The starting design was a 72-residue minibinder set against the antitoxin SocA-like Panacea domain-containing protein from bacteria.

Target sequence: MASVHDVAAYILKHHGRMTTMKLQKLCYYSQGWSLAWDGVPLFDDEIQAWANGPVVYALFKEHRGKFTVEDWPRGNVDHLTQDQRETIDAVIEAYGALTGQQLSDKTHRERPWREARGTTPVGEASQAVVDLDTMQEYFGGLDELS

Starting binder: VKIAGYEDARFEEQPNNVIQLVTERDGERVVLDSINLADYGNGLSPAQIRRAREIAATDDEEALARFLEEQQ

The predicted pose of the binder on its target:
Amino acid sequence: MASVHDVAAYILKHHGRMTTMKLQKLCYYSQGWSLAWDGVPLFDDEIQAWANGPVVYALFKEHRGKFTVEDWPRGNVDHLTQDQRETIDAVIEAYGALTGQQLSDKTHRERPWREARGTTPVGEASQAVVDLDTMQEYFGGLDELS
Amino acid sequence: VKIAGYEDARFEEQPNNVIQLVTERDGERVVLDSINLADYGNGLSPAQIRRAREIAATDDEEALARFLEEQQ
């Protein structure tokens, strides 16, 4: 099992400098499509339904107080299998042209974040966990339509 | 303000505890990302939120980053 740090390192190595929230969303979508295509999570790190969209807390601890990043020394791309790299590459191709804000707005319209928020008002803090089964169902449904 | 990789980016305050990171591309305003202050720590106090907004208004990226890190 790779860690989210390995995924973040891979994304930054191949796509370059980005805002920290864009990195967060690309890691989130990598997990979603790993569940849809391979039926297994890419990483075990928890995803939380924050006001500004899904956030992997393990990443946040490392980038807290920073607005951009260009590398992720804690991660090791050699921990990723070829299939995992192909999943991340596809996510970068599909989502990498969007800004972090556009990705955040997109997640607010999608079932996994919305269900984790439940009745939490827009803009209020929450650490509710985004359910991986919901992610697999949601992204799996998108894959069937493509 | 120079933010690494975004030479013309600036902070813009928004309602509801949001600070946006904004740049200009082809003459148009682009929101690169945003910070929701409600997501920091266990929630910032009203005084801490006001202070973060005051710092953001100066467009001083290092000062804002330092302040938010200190509020753990």

Every structure and binding outcome described here was computed, and none was measured.

The binder's third strand, V31 to N36, ran along the target, hydrogen-bonding to its T19, N52 and T99 to Q101. In the following loop, binder D39 and Y40 met target W50 and F60, respectively. Binder F11, I35, E61, L64 and A65 surrounded target F67. Each variant was compared with the reference, the best design up to that point.

## L64W

Binder L64, in the third helix, rested against target F67. With tryptophan there, predicted binding seemed level with the reference. W64 found no lasting target contact, but binder I3 reached F67, perhaps compensating.

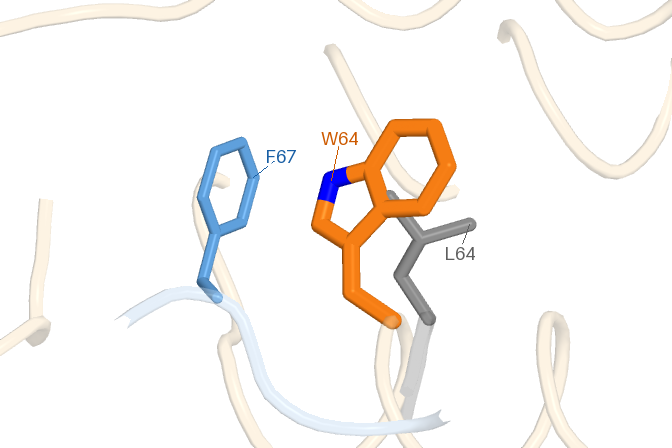
L64W beside target F67, with the old side chain gray, the new one orange and target residues blue. Here and below, any dashes link polar atoms that lie close in one sampled model; the description keeps to bonds found in a majority of the models.

## D33S

Binder D33, in the third strand, hydrogen-bonded to target T19 and lay against T19 and M21. Serine's predicted effect was strongly unfavorable, and the binder could no longer be placed reliably. A short, neutral side chain probably could not replace the carboxylate's polar contacts.

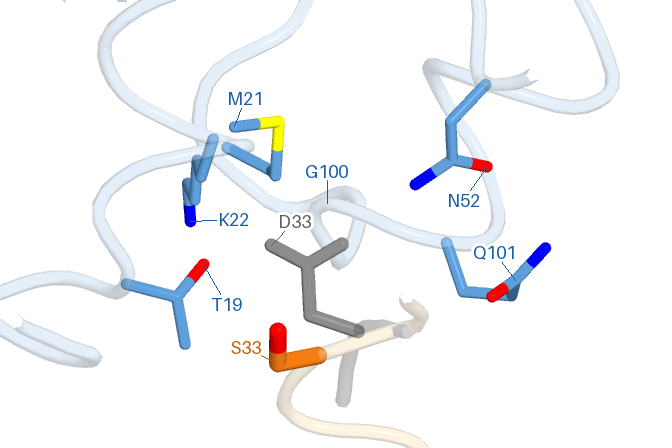
D33S laid onto the earlier pose, near target T19, M21 and K22.

## D33N

Asparagine replaced the same aspartate beside target T19 and M21, keeping its size but removing its charge. Modelled binding moved downward, and the pose was uncertain. The loss was smaller than with serine, suggesting that both shape and charge mattered.

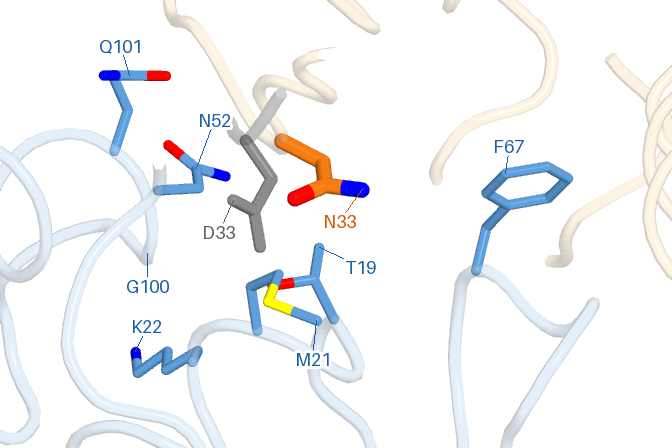
D33N laid onto the earlier pose, near target T19, M21 and N52.

## S34I

Binder S34, next along the strand, hydrogen-bonded to target N52 and Q101. With isoleucine, predicted binding went down, and no dependable arrangement emerged. The branched side chain lacks a hydroxyl and may have crowded this polar site.

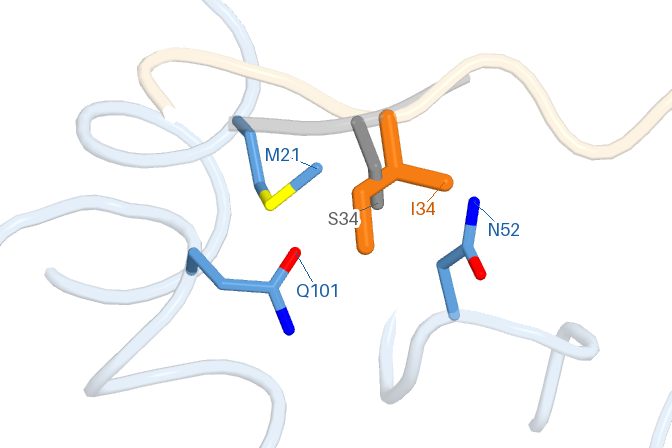
S34I among target M21, N52 and Q101.

## L32S

Binder L32, also in the third strand, paired its backbone with that of target G100 and Q101. The serine variant's computed binding seemed weaker than the reference's, and its placement was unresolved. Serine can make the same backbone bonds, so the loss may have reflected poorer support for the strand.

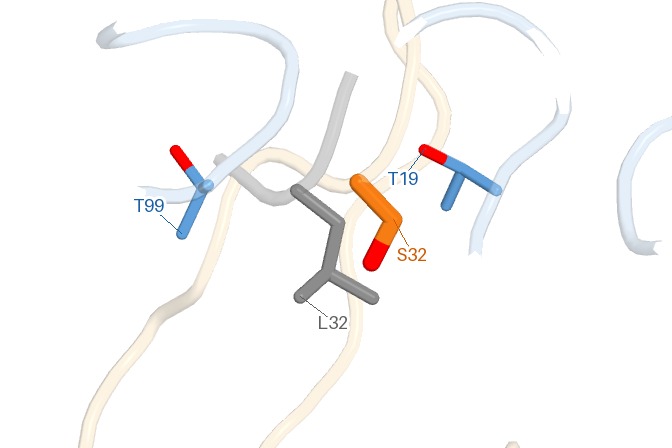
L32S laid onto the earlier pose, near target T19 and T99.

## F11L

Binder F11, in the first strand, touched target F67. The predicted effect of leucine was favorable, and F11L entered the reference. L11 kept that contact, binder L21 joined it, and binder D33 gained a hydrogen bond to the backbone of target T20. A smaller hydrophobic residue may have let the surfaces settle together.

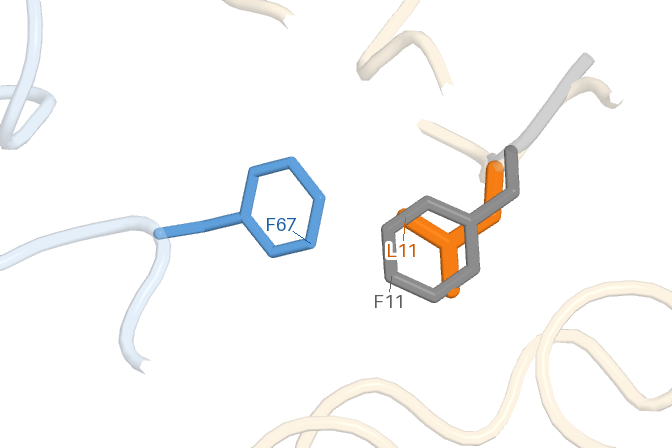
F11L beside target F67.

## G41E

Binder G41, in a loop, had no persistent target contact. With glutamate, modelled binding moved neither up nor down. E41 formed a hydrogen bond to target Y57 and a salt bridge with target R64, gains possibly offset by the cost of desolvating a charge or replacing a flexible glycine.

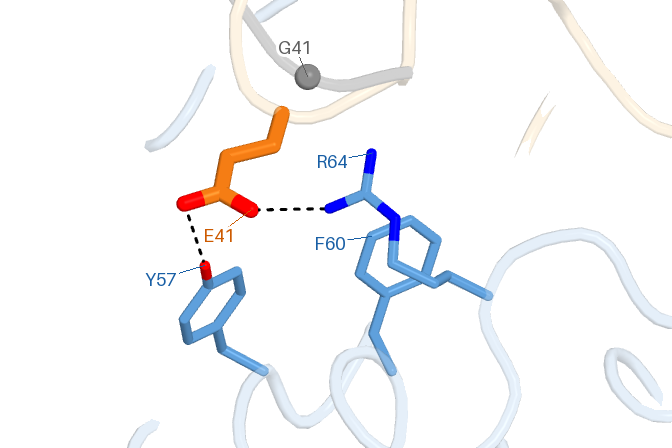
G41E with target Y57, F60 and R64.

## Y40R

In the reference, binder loop residue Y40 lay against target F60 and R64 and hydrogen-bonded to the G65 backbone. With arginine, predicted binding fell sharply, leaving no trustworthy pose. Likely causes were lost aromatic packing and a positive charge placed near target R64.

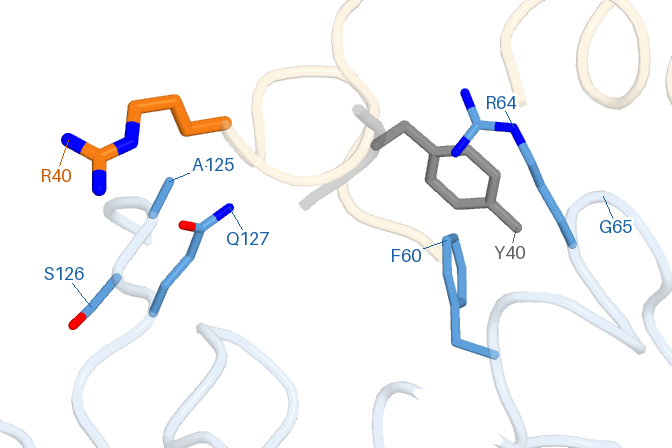
Y40R laid onto the earlier pose, near target F60, R64 and G65.

## L32E

Glutamate replaced binder L32, the backbone partner of target G100 and Q101. Predicted binding seemed level with the reference. The backbone bonds survived, while contacts shifted around target R17 and F67. Leucine thus appeared dispensable, and glutamate's longer side chain may have supplied support that serine could not.

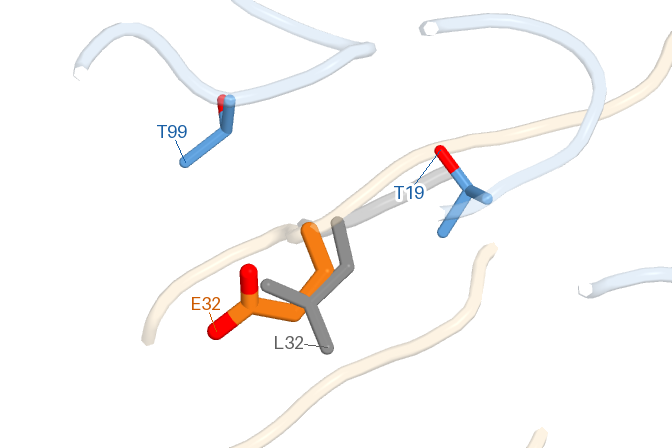
L32E near target T19 and T99.

## I19K

Binder I19, in the second strand, only grazed target F67. Lysine's computed effect was strongly unfavorable, and the binder had no well-defined position. So slight a contact hardly explained the loss; the charge may instead have disturbed the binder's own hydrophobic packing.

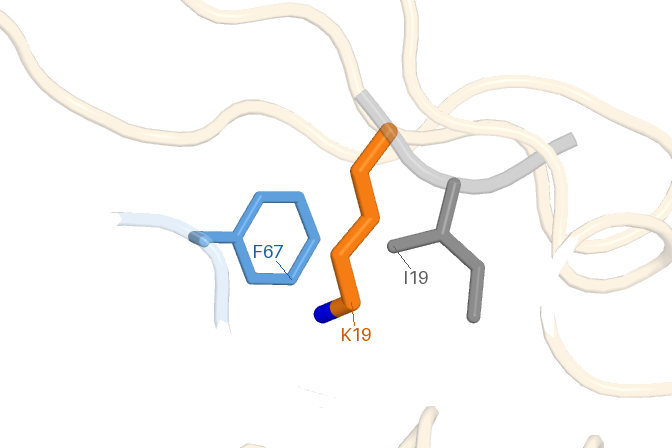
I19K laid onto the earlier pose, beside target F67.

## E69D

Binder E69, in the third helix, made marginal contact with target R64. With aspartate, modelled binding moved downward. D69 formed a salt bridge with R64, but binder Y40 lost its contact with that arginine. This exchange, or aspartate's weaker preference for helices, may have outweighed the new ion pair.

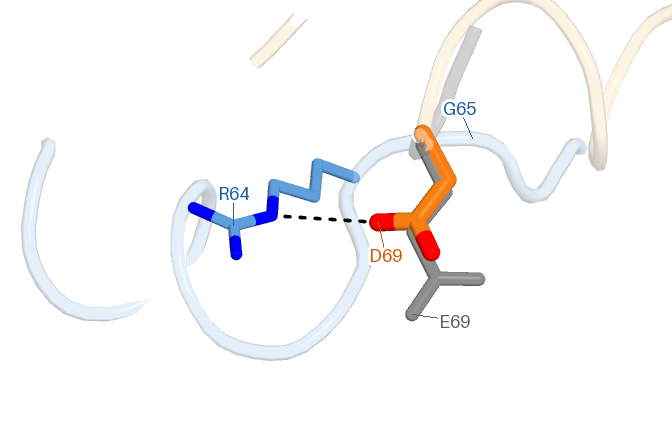
E69D near target R64 and G65.

## L68Y

Binder L68, in the same helix, sat against target G65. With tyrosine, predicted binding dropped steeply. Y68 still touched G65, but binder V31 lost its hydrogen bond to target T99, and binder D33 traded bonds to the target backbone at T20 and M21 for one at K22. The larger ring may have shifted the binder enough to unsettle its third strand.

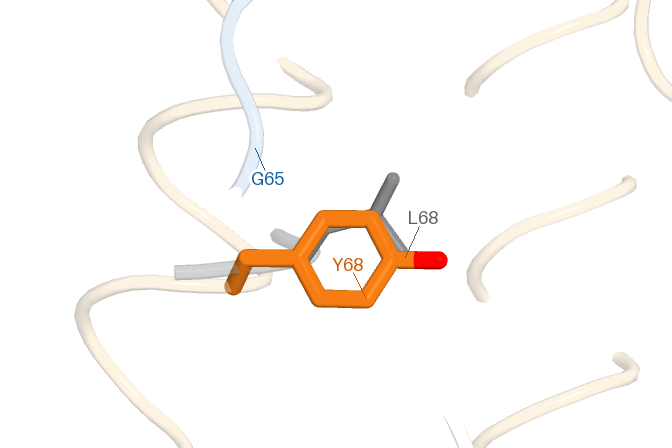
L68Y beside target G65.

## Q72A

The binder's terminal Q72 leaned on target R64. The alanine variant's predicted binding seemed equal to the reference's. A72 kept the contact, suggesting that the glutamine amide contributed little.

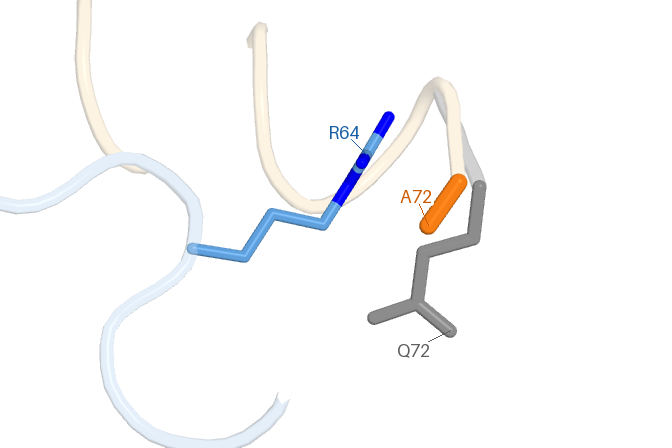
Q72A beside target R64.

## L21M

Binder L21, in the second strand, contacted target F67. The modelled effect of methionine was unfavorable. M21 reached both F67 and target T68, while binder Y6 lost contact with target R17, T19 and T68. The longer side chain probably displaced a more useful neighbor.

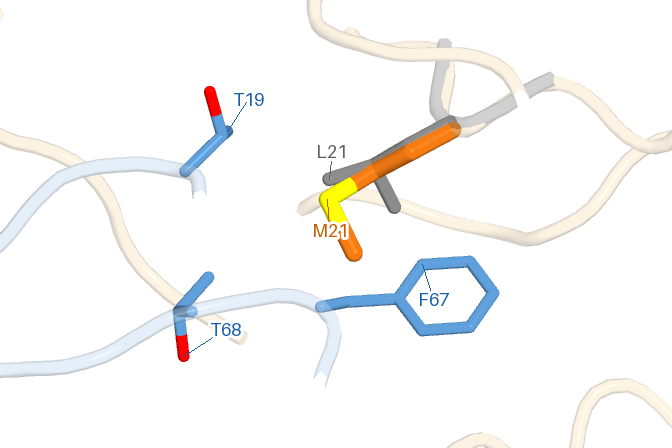
L21M with target T19, F67 and T68.

## N36Y

Binder N36, in the third strand, touched target A51 and hydrogen-bonded to the backbone of target G123. With tyrosine, modelled binding moved far upward, and N36Y joined F11L in the reference.

Y36 packed against target A51, N52 and G123. Binder S34 and A4 gained backbone hydrogen bonds to target Q101 and R17, respectively, although binder L11 and L21 left target F67. The broad ring plausibly bridged two target loops and seated the strand more firmly.

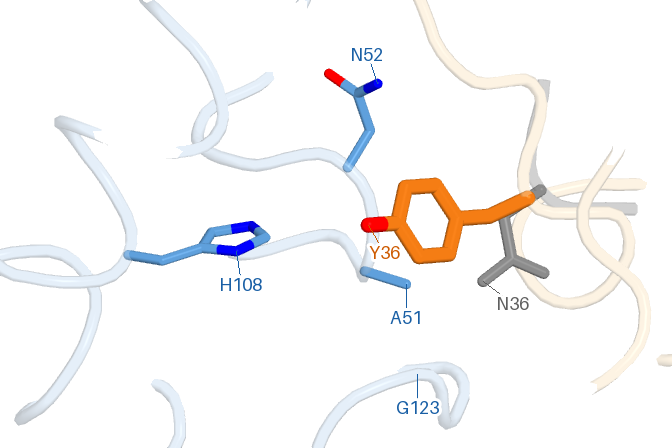
N36Y among target A51, N52, H108 and G123.

## Y36R

Arginine replaced the new tyrosine lying against target A51, N52 and G123. Predicted binding went down greatly. R36 still touched A51 and N52 and, like asparagine, hydrogen-bonded to the G123 backbone, but the bonds recently gained by binder S34 and A4 disappeared. The site seemed to reward an aromatic face over length or hydrogen bonding.

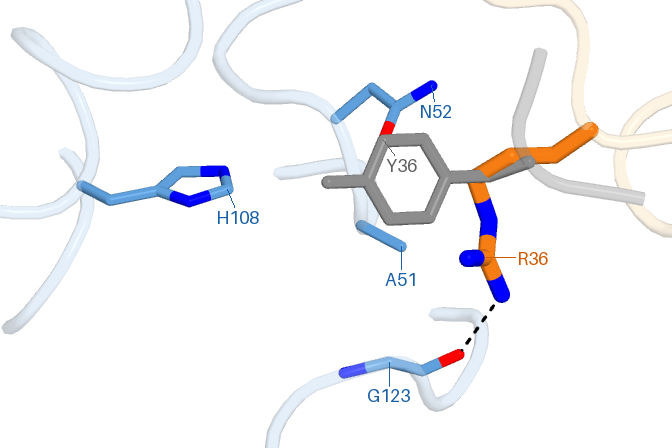
Y36R among target A51, N52, H108 and G123.

## I3R

Binder I3, in the first helix, rested on target T68. The arginine variant's predicted binding seemed stronger than the reference's, and the substitution was kept. R3 held no regular target contact, but binder E7 formed a salt bridge with target R17 as binder A4 lost its hydrogen bond there. The benefit was probably indirect, through rearrangement around the first helix.

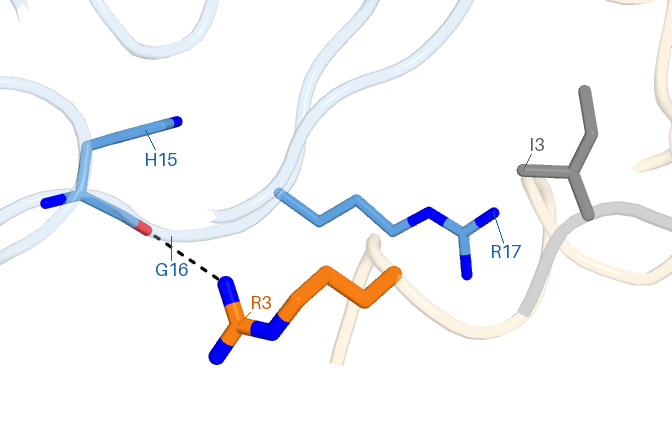
I3R near target H15, G16 and R17, with the old binder laid onto the new pose.

## What the target favored

The best design carried I3R/F11L/N36Y. It was predicted to bind far better than the starting design, with a confidently modelled interface.

Final binder: VKRAGYEDARLEEQPNNVIQLVTERDGERVVLDSIYLADYGNGLSPAQIRRAREIAATDDEEALARFLEEQQ

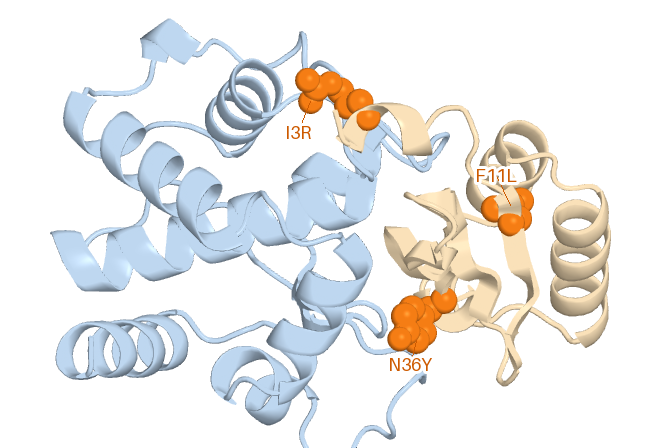
The final complex, with the target pale blue, the binder pale orange and the I3R/F11L/N36Y side chains as orange spheres.

The predictions favored an interface carried by the binder's third strand: backbone pairing at position 32 with leucine or glutamate, aspartate at 33 beside target T19, a small polar serine at 34, and tyrosine at 36 against target A51, N52 and G123. Binder Y40 supplied an aromatic partner for target F60. Around target G65 and F67, moderately sized aliphatic side chains fared best at binder positions 11, 19, 21 and 68. Arginine was preferred to isoleucine at binder position 3, while positions 41, 64 and 72 tolerated the substitutions tried.

Within the binder, the predictions disfavored neutralizing D33, putting serine at 32 or isoleucine at 34, placing positive charge at 19, 36 or 40, lengthening 21, enlarging 68 and shortening 69. A new salt bridge alone did not assure better predicted binding, and each substitution had to be judged by what happened across the rest of the interface.